Target: flagella basal body P-ring formation protein FlgA, from unclassified Alphaproteobacteria (the sequence may be one domain of it).

Target sequence: MRSRSLSAAALTFVAVMSGARVASADVVHVLYPVPTVTIYAGDAILSDMLIDKRFRLSRRAVGSYLRGSHDIVGKVARRTLVAGRPIPRNALQTSEVIPEGSRVTLVFGASGFTIKGVGKAIEGGSVGDTISVQNIDSGQLVRGVVQKDGTVDVRGQ

Starting binder, a 65-residue minibinder: EEVEFSPTVKIFGIRLDVYAKKNLDKKEKKALKEGFREFYKILAGDKKTDLKTITVTFDNFILKQ

Predicted structure:
């Protein structure tokens, strides 16, 4: 039996405690807009329904909720939004501004003027959608972009 | 921004309403004339309409054929 314990006498158990800190999970303080009242699925979100509230979250959780009121106001709740809780990133949808088959105003404009015609929406759409509209006078199908005010902009054709 | 209503213009059965600010400059007037013709062409589609015969004038902010 060969004992190697004497050659192991140079084994230094140096617990190196010099700055070997394990990085802890960071907690951050974030302001989130929260509803002041419960907002039900299908309801539009108005600016007076929101207040900022401070939360403590892990860094990884920060992106799960919407931070900007301008990204929230004017949207529609996809599901119930509980008062006092942050709004999840996927809990909103754009409002359908133009129902299929509805009468819509076709607009063409630039700085200083707007030209309007009348059409029937062949398909419904939300703000920013390109939809087909039939002019009521000619029967011509044209495509345009749905605007916030419920008009359809044709200039981009 | 000040917008004035012009009368409804009806050319070849297509009705358009023109809304323009009170005092258009020369560039804006040109853009309105060109835009009016372009929009009419889009709404008329592939119809062989001679849009060259459509005169666009600014008489007290009223468009006429």
């Amino acid at each position: 039996m060969r004992s190697r314990s004497l050659s192991a006498a140079a084994l230094t158990f140096v617990a190196v405690m010099s700055g070997a800190r394990v990085a802890s999970a960071d907690v951050v303080h974030v302001l989130y807009p929260v509803p002041t009242v419960t907002i039900y699925a299908g309801d539009a979100i108005l600016s007076d329904m929101l207040i900022d509230k401070r939360f403590r979250l892990s860094r990884r959780a920060v992106g799960s909720y919407l931070r900007g009121s301008h990204d929230i106001v004017g949207k529609v709740a996809r599901r119930t939004l509980v008062a006092g809780r942050p709004i999840p990133r996927n809990a909103l949808q754009t409002s359908e501004v133009i129902p299929e088959g509805s009468r819509v105003t076709l607009v063409f404009g630039a700085s200083g003027f707007t030209i309007k015609g009348v059409g029937k929406a062949i398909e419904g759409g939300s703000v920013g959608d390109t939809i087909s509209v039939q002019n009521i006078d000619s029967g011509q199908l044209v495509r345009g972009v749905v605007q916030k005010d419920g008009t359809v902009d044709v200039r981009g054709q | 921004e000040e917008v004035e209503f012009s009368p409804t213009v009806k050319i070849f059965g297509i009705r358009l309403d023109v809304y323009a600010k009170k005092n258009l400059d020369k560039k804006e007037k040109k853009a309105l004339k060109e835009g009016f013709r372009e929009f009419y062409k889009i709404l008329a589609g592939d119809k062989k309409t001679d849009l060259k015969t459509i005169t666009v004038t600014f008489d007290n902010f009223i468009l006429k054929q």

Every structure here is modelled, and whether an edit strengthens, weakens or preserves binding is likewise judged by computation, not measured in the lab.

### Trial 1: p.Gly35Ser/p.Glu38Lys

How does p.Gly35Ser/p.Glu38Lys, a pair of edits on the binder's first helix, change affinity for the target?

Result: It probably raises it, by a clear margin. In the starting design, Gly35 only grazes the target's Phe108 and Ile115. Ser35 sits more firmly against Phe108 and Phe113. Residue 38 leans on Phe108 both as glutamate and as lysine, despite the reversed charge. The small side chain added at 35 may help by filling space beside the phenylalanines, though the two edits are not separated. Ser35 and Lys38 join the reference.

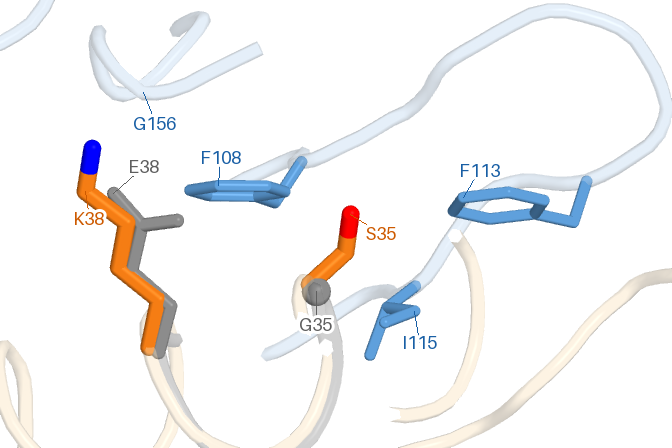
Close-up of p.Gly35Ser and p.Glu38Lys near the target's Phe108, Phe113, Ile115 and Gly156, with the old side chains gray, the new ones orange and the target's residues blue. Each close-up shows one of several predicted models, with close polar atoms joined by dashes; the text counts only contacts that most of the models share.

### Trial 2: p.Lys10Val/p.Thr49Ile

What's the effect of p.Lys10Val/p.Thr49Ile on binding to the target? Residue 10 is on the binder's first strand and residue 49 is in a loop.

Result: Neutral, by prediction. Neither Lys10 nor Thr49 has a lasting contact with the target, and neither do Val10 and Ile49. Both edits swap a polar side chain for a greasy one, but away from the interface that probably matters little to binding. The reference stays as it was.

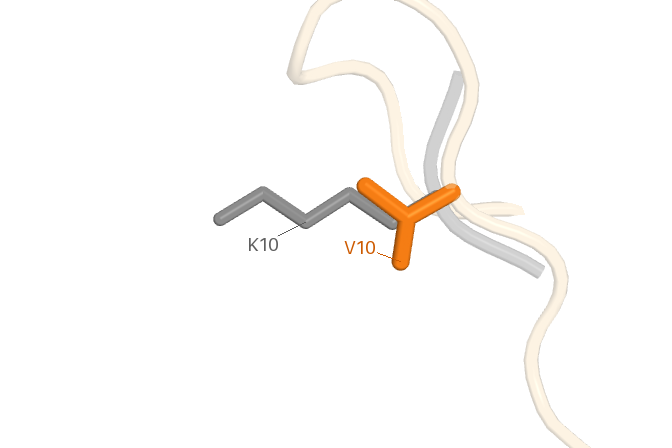
Close-up of p.Lys10Val, with no target residue near enough to be drawn.

### Trial 3: p.Tyr19Trp/p.Ile42Val

Does the p.Tyr19Trp/p.Ile42Val variant still hold onto the target as well as before? Residue 19 is on the binder's second strand, residue 42 on its first helix.

Result: No, it is predicted to hold on less well. Trp19 keeps the contacts of Tyr19: backbone hydrogen bonding with the target's Thr114 and packing against Lys116. Ile42 touches the target's Phe108 and Val142, while the shorter Val42 reaches only Val142. That lost contact may contribute, but the bulkier Trp19 could also be at fault. The reference is unchanged.

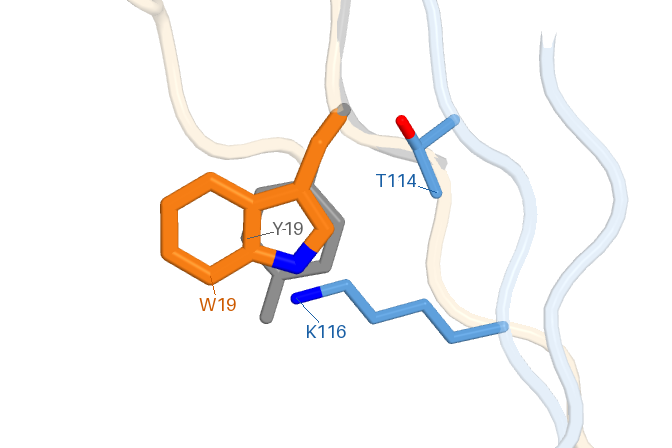
Close-up of p.Tyr19Trp beside the target's Thr114 and Lys116.

### Trial 4: p.Lys10Glu/p.Ile42Leu/p.Lys48Pro

What does p.Lys10Glu/p.Ile42Leu/p.Lys48Pro do to binding? The edits fall on the first strand, the first helix and a loop of the binder.

Result: It strengthens binding, according to the model, and plainly so. The contacts don't explain why. Residues 10 and 48 have no steady target contact before or after. Leu42 gives up Ile42's packing on the target's Phe108 for light touches on Gln140, Val142 and Val154. So losing Phe108 at this position is not necessarily harmful. Glu10, Leu42 and Pro48 all enter the reference.

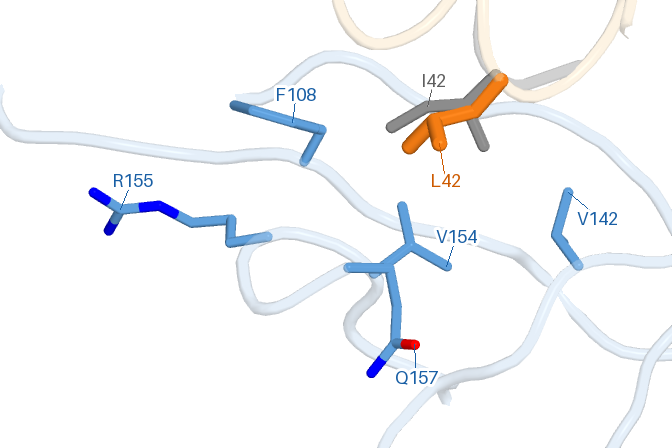
Close-up of p.Ile42Leu near the target's Phe108, Val142, Val154, Arg155 and Gln157.

### Trial 5: p.Ala31Phe/p.Leu43Pro

Tell me plainly whether p.Ala31Phe/p.Leu43Pro, both on the first helix, helps or harms the binder's binding.

Result: Harms, and the predicted loss is large. Ala31 rests against the target's Phe113. Leu43 nestles against Asn135 and Val142, and its backbone hydrogen-bonds to Ser138. With both edits in place, the model no longer settles on a clear placement, so the new contacts can't be read. Proline generally disrupts helices, which is one likely cause; the much larger Phe31 may be another. The reference stands.

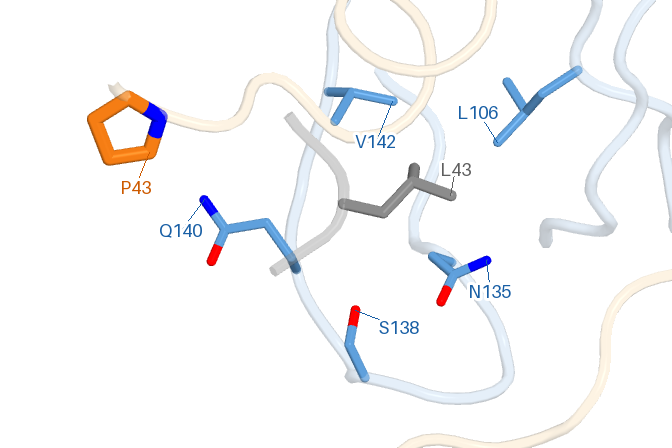
Close-up of p.Leu43Pro, laid onto the earlier design's pose, with the target's Leu106, Asn135, Ser138, Gln140 and Val142.

### Trial 6: p.Leu24Glu/p.Glu28Asp/p.Ala44Leu

Would you expect p.Leu24Glu/p.Glu28Asp/p.Ala44Leu to help this binder engage the target? Leu24 is in a loop; the other two residues are on the first helix.

Result: No, it should hinder engagement severely, by prediction. Leu24 packs against the target's Gly112. Glu28 lightly meets Ser111 and Phe113, and Ala44 brushes Gln140. The variant has no dependable modelled pose. Putting a charge where Leu24 makes a greasy contact is a plausible reason, but the three edits can't be told apart. None is kept.

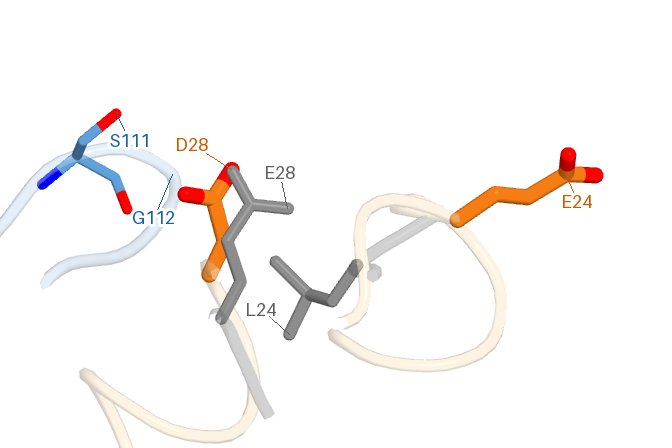
Close-up of p.Leu24Glu and p.Glu28Asp, laid onto the earlier design's pose, with the target's Ser111 and Gly112.

### Trial 7: p.Ile14Leu/p.Arg15Lys

How does p.Ile14Leu/p.Arg15Lys, at neighboring positions on the second strand, change affinity for the target?

Result: It probably lowers it, and by a lot. Ile14 packs on the target's Ser138. Arg15 forms a salt bridge with Asp137 and also hydrogen-bonds to it through its backbone. Both edits look conservative, yet the variant's placement is uncertain. Lysine keeps the positive charge but lacks arginine's broad, flat end group, so it may pair less well with Asp137. The contribution of Leu14 remains unknown, and the reference holds.

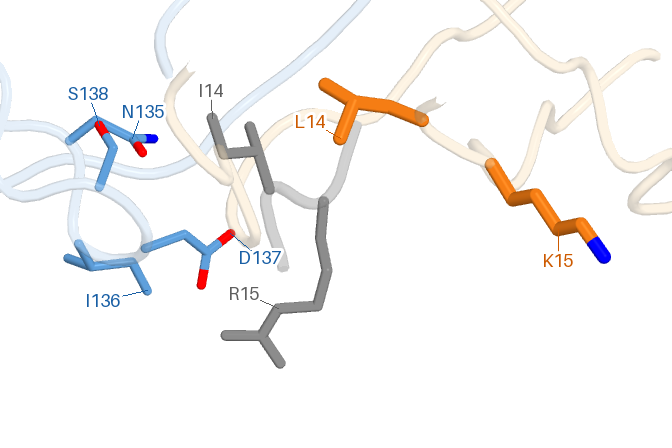
Close-up of p.Ile14Leu and p.Arg15Lys, laid onto the earlier design's pose, with the target's Asn135, Ile136, Asp137 and Ser138.

### Trial 8: p.Tyr19Leu/p.Leu43Phe

What's the effect of p.Tyr19Leu/p.Leu43Phe on binding to the target? The first edit is on the second strand, the second on the first helix.

Result: Negative, and strongly so in the prediction. Leu19 keeps Tyr19's listed contacts with the target's Thr114 and Lys116. Phe43 even adds Leu106 and Gly117 to Leu43's contacts with Asn135, Val142 and Ser138. Elsewhere, however, the binder's Arg15 loses its packing on Asp137 and Leu16 its packing on Ile115. Perhaps the larger Phe43 fits only at the strand's expense. The reference is kept.

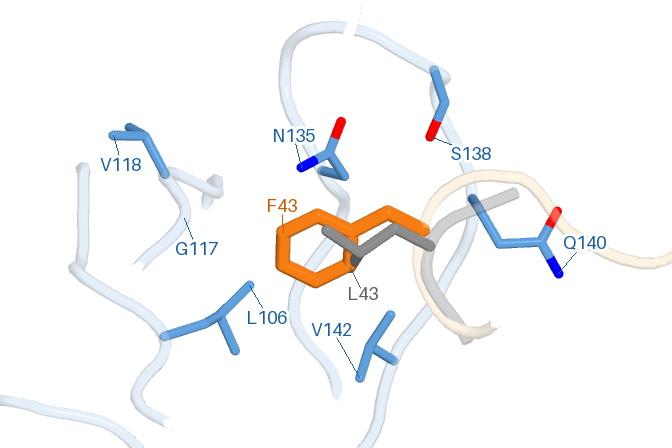
Close-up of p.Leu43Phe with the target's Leu106, Gly117, Val118, Asn135, Ser138, Gln140 and Val142.

### Trial 9: p.Leu16Phe/p.Phe36Tyr

Does the p.Leu16Phe/p.Phe36Tyr variant still hold onto the target as well as before? Residue 16 is on the second strand, residue 36 on the first helix.

Result: No, it is expected to hold on far less well. Leu16 and Phe36 both pack against the target's Ile115, from different parts of the binder. The edits add bulk at one position and a polar hydroxyl at the other, and the model can't place the result with confidence. Either change could upset a snug greasy contact. Both are dropped.

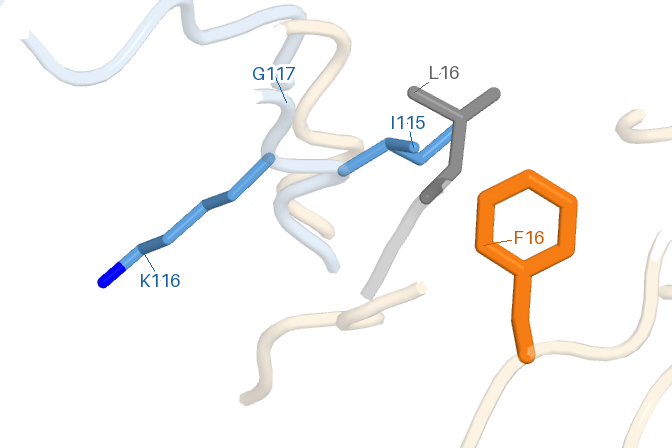
Close-up of p.Leu16Phe, laid onto the earlier design's pose, with the target's Ile115, Lys116 and Gly117.

### Trial 10: p.Leu24Ser/p.Ser35Tyr

What does p.Leu24Ser/p.Ser35Tyr do to binding? This pair shrinks a loop residue and enlarges one on the first helix.

Result: It weakens binding greatly, by prediction. Leu24 covers the target's Gly112, and Ser35 sits against Phe108 and Phe113. The variant's pose is unreliable. Tyrosine is far larger than serine and may not fit where Ser35 does, while Ser24 offers less greasy surface than leucine. The trial can't apportion the loss. The reference remains.

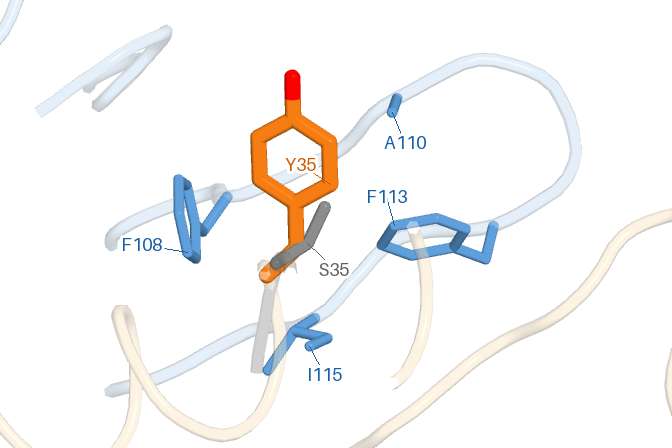
Close-up of p.Ser35Tyr with the target's Phe108, Ala110, Phe113 and Ile115.

### Trial 11: p.Ala31Tyr/p.Phe39Arg

Tell me plainly whether p.Ala31Tyr/p.Phe39Arg, on the first helix, helps or harms the binder's binding.

Result: Harms, with a large predicted drop. Ala31 packs on the target's Phe113. Phe39 reaches much further, touching Leu106, Phe108, Ile115, Lys116 and Val154. After the edits no trustworthy pose emerges. Arginine brings a positive charge into a mostly greasy setting that also includes the target's Lys116, a likely mismatch, though Tyr31 may share the blame. Neither edit is adopted.

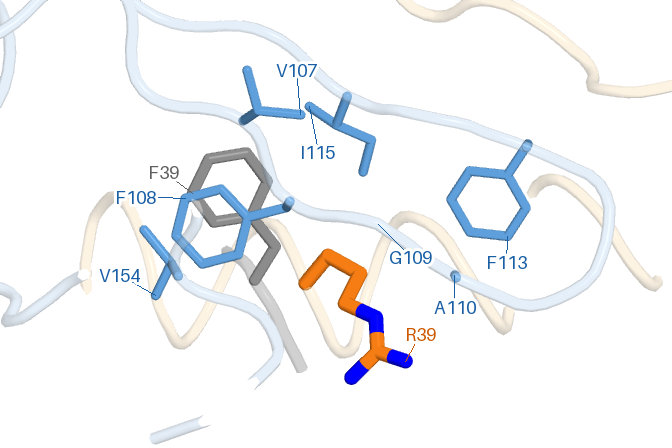
Close-up of p.Phe39Arg with the target's Val107, Phe108, Gly109, Ala110, Phe113, Ile115 and Val154.

### Trial 12: p.Glu28Gln/p.Lys38Arg/p.Phe39Val

Would you expect p.Glu28Gln/p.Lys38Arg/p.Phe39Val, three edits on the first helix, to help this binder engage the target?

Result: No, it should hinder engagement, and the modelled loss is large. Gln28 gains a hydrogen bond to the target's Ser111, where Glu28 had only a light touch. Arg38 loses Lys38's contact with Phe108. Val39 keeps Phe108 and Ile115 but gives up Leu106, Lys116 and Val154. Valine's smaller size probably accounts for that narrower reach, though not necessarily for the whole loss. The reference stays put.

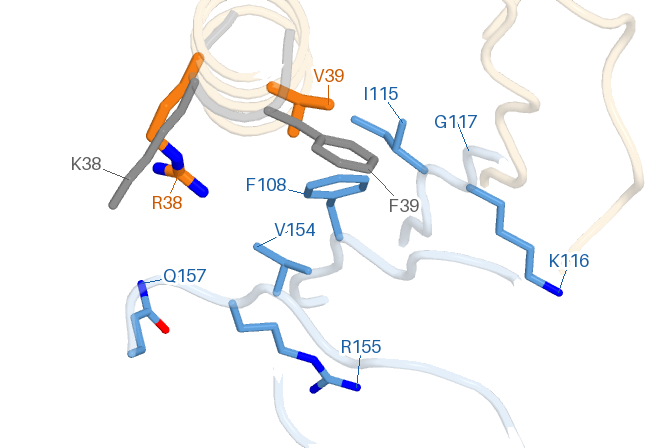
Close-up of p.Lys38Arg and p.Phe39Val with the target's Phe108, Ile115, Lys116, Gly117, Val154, Arg155 and Gln157.

### Trial 13: p.Gly13Ala/p.Phe39Trp/p.Ala44Asp

How does p.Gly13Ala/p.Phe39Trp/p.Ala44Asp change affinity for the target? Gly13 is in a loop, the others on the first helix.

Result: It probably lowers it, again by a wide margin. Gly13 and Ala44 make only slight contact, with the target's Asp137 and Gln140 respectively, while Phe39 is broadly buried. The model offers no firm pose for the variant. Trp39 stays aromatic but is larger, so it may not fit the space phenylalanine fills. The other edits could contribute too. All three are set aside.

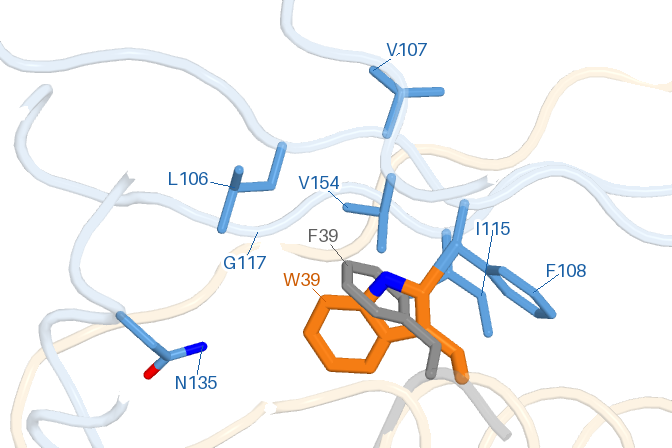
Close-up of p.Phe39Trp with the target's Leu106, Val107, Phe108, Ile115, Gly117, Asn135 and Val154.

### Trial 14: p.Tyr19Glu/p.Phe39Arg/p.Lys47Thr

What's the effect of p.Tyr19Glu/p.Phe39Arg/p.Lys47Thr on binding to the target? The edits span the second strand, the first helix and a loop.

Result: Negative, with a large predicted loss. Tyr19 packs on the target's Lys116, Phe39 covers its wide greasy patch, and Lys47 brushes Ser138. The variant's pose is too uncertain to show what replaces them. Placing charged Arg39 among greasy residues is again a likely problem, but no single edit is isolated. The reference is unaltered.

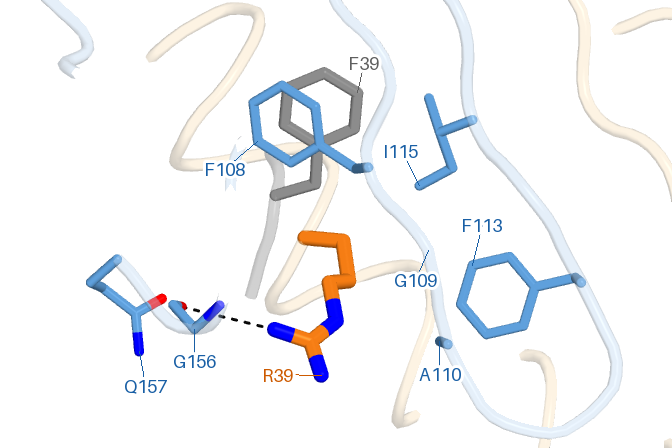
Close-up of p.Phe39Arg with the target's Phe108, Gly109, Ala110, Phe113, Ile115, Gly156 and Gln157.

### Trial 15: p.Ala31Ser/p.Thr55Ala

Does the p.Ala31Ser/p.Thr55Ala variant still hold onto the target as well as before? Residue 31 is on the first helix, residue 55 on the second.

Result: Yes, and even better, by a clear predicted margin. Ser31 rests against the target's Phe113 just as Ala31 does, and residue 55 has no steady target contact in either form. The contacts therefore leave the gain unexplained. They do show that a small polar side chain is accommodated at 31. Ser31 and Ala55 become part of the reference.

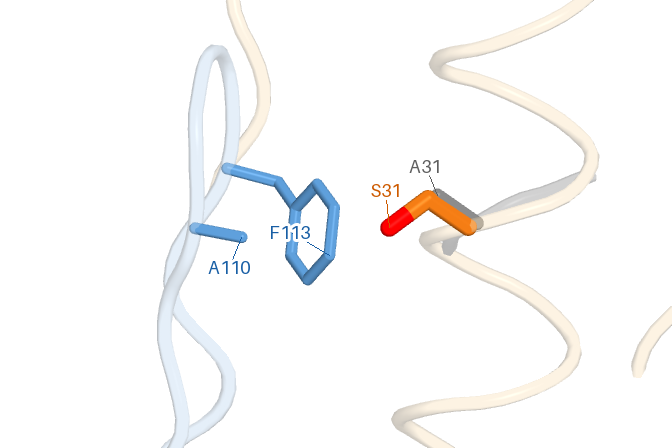
Close-up of p.Ala31Ser beside the target's Ala110 and Phe113.

### Trial 16: p.Leu32Gln/p.Leu43Met

What does p.Leu32Gln/p.Leu43Met, on the first helix, do to binding?

Result: It weakens binding substantially, the model predicts. Leu32 packs on the target's Phe113 and Ile115. Gln32 keeps Phe113, loses Ile115 and hydrogen-bonds to the backbone of Gly112. Met43 retains Leu43's contacts and adds Leu106. Meanwhile the binder's Leu24, Glu28 and Ser31 lose contacts with Gly112, Ser111 and Phe113. Polar Gln32 may suit this greasy spot poorly despite its new hydrogen bond. Neither edit goes forward.

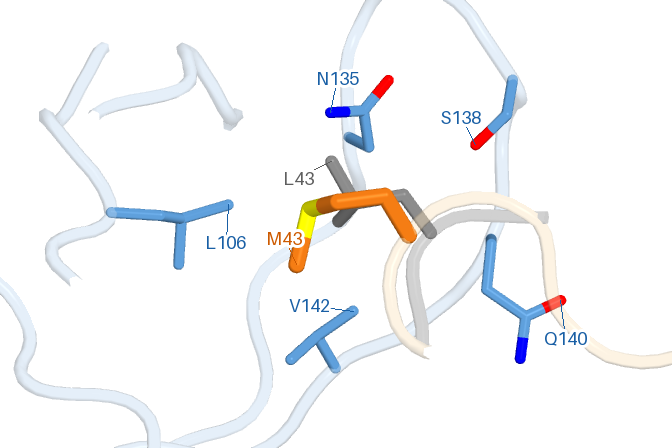
Close-up of p.Leu43Met with the target's Leu106, Asn135, Ser138, Gln140 and Val142.

### Trial 17: p.Ser35Asp/p.Phe36Pro/p.Phe39Leu

Tell me plainly whether p.Ser35Asp/p.Phe36Pro/p.Phe39Leu, all on the first helix, helps or harms the binder's binding.

Result: Harms, and the predicted damage is large. Ser35, Phe36 and Phe39 together cover much of the target's greasy surface, including Phe108, Phe113 and Ile115. The edited helix has no confident placement. Proline in mid-helix is a probable culprit, yet the charge at 35 and the lost aromatic ring at 39 are also suspects. The reference persists.

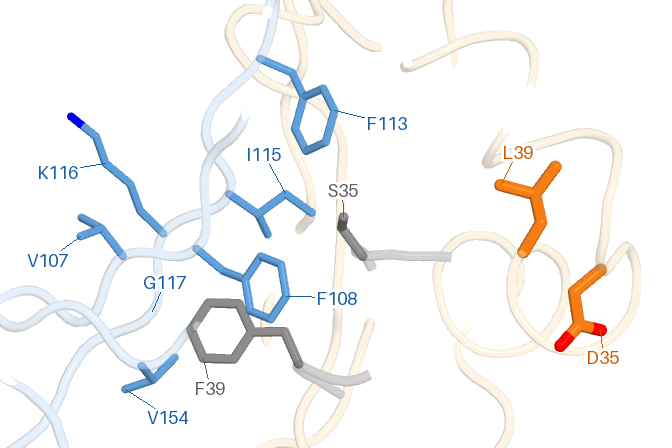
Close-up of p.Ser35Asp and p.Phe39Leu, laid onto the earlier design's pose, with the target's Val107, Phe108, Phe113, Ile115, Lys116, Gly117 and Val154.

### Trial 18: p.Lys21Phe/p.Tyr40His

Would you expect p.Lys21Phe/p.Tyr40His to help this binder engage the target? Lys21 is in the loop after the second strand, Tyr40 on the first helix.

Result: No, it should hinder engagement badly, by prediction. Lys21 pairs with the target's Gly112 through backbone hydrogen bonding and also packs on it. Tyr40 has no steady target contact. The variant can't be placed reliably. Bulky Phe21 may disturb the close approach to Gly112, but His40 could instead upset the binder itself. The edits are not retained.

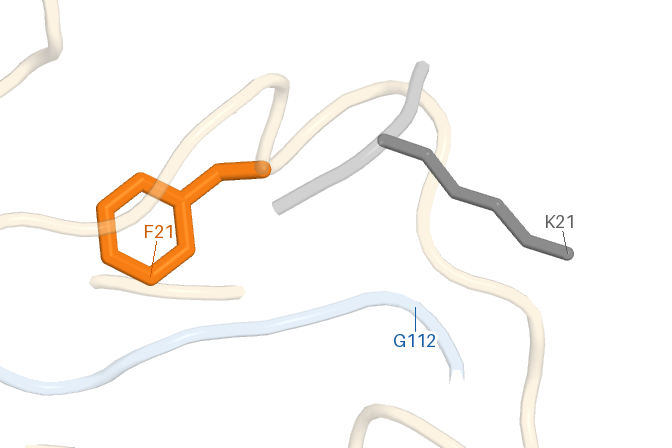
Close-up of p.Lys21Phe, laid onto the earlier design's pose, with the target's Gly112.

### The final design

The best design is the reference set in Trial 15, predicted to bind far better than the start. It carries Glu10, Ser31, Ser35, Lys38, Leu42, Pro48 and Ala55.

Final sequence: EEVEFSPTVEIFGIRLDVYAKKNLDKKEKKSLKESFRKFYKLLAGDKPTDLKTIAVTFDNFILKQ

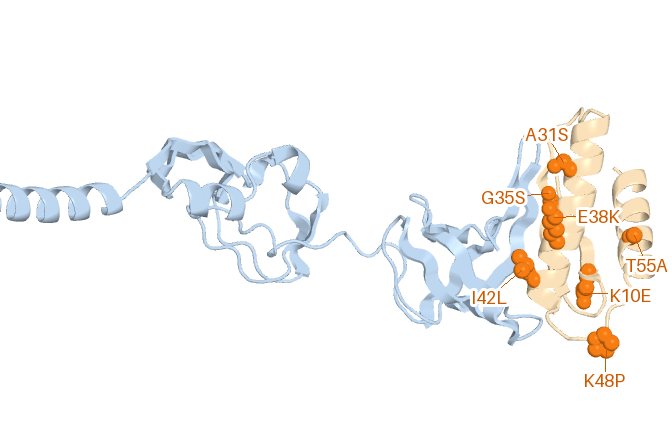
The whole final complex, with the target pale blue, the binder pale orange and the side chains that differ from the start shown as orange spheres.

### What this target wants from a binder

The predictions favor a strand and a helix working together. On the strand, Asp17 and Tyr19 pair with the target's Lys116 and Thr114 through backbone hydrogen bonds, and Arg15 answers Asp137 with opposite charge. No replacement tried at 15 or 19 is favored, though each came with other edits.

On the helix, the predictions favor greasy side chains at 32, 36, 39 and 43, facing a patch that includes the target's Phe108, Phe113, Ile115 and Val142. Phe39 has the broadest contact, and every variant replacing it, whether with arginine, valine, tryptophan or leucine, scores far worse in combination. Leu43 likewise looks best left alone. Between these anchors, small serines suit 31 and 35, where large aromatics appear only in poor variants. Lysine is favored at 38.

Near the target's Gly112, keeping Leu24 and Lys21 is the safer choice. Avoid proline within the helix, charge in the greasy patch and extra bulk in tight places. These remain cautious lessons, since every trial combined edits, and gains at positions far from the target are still unexplained.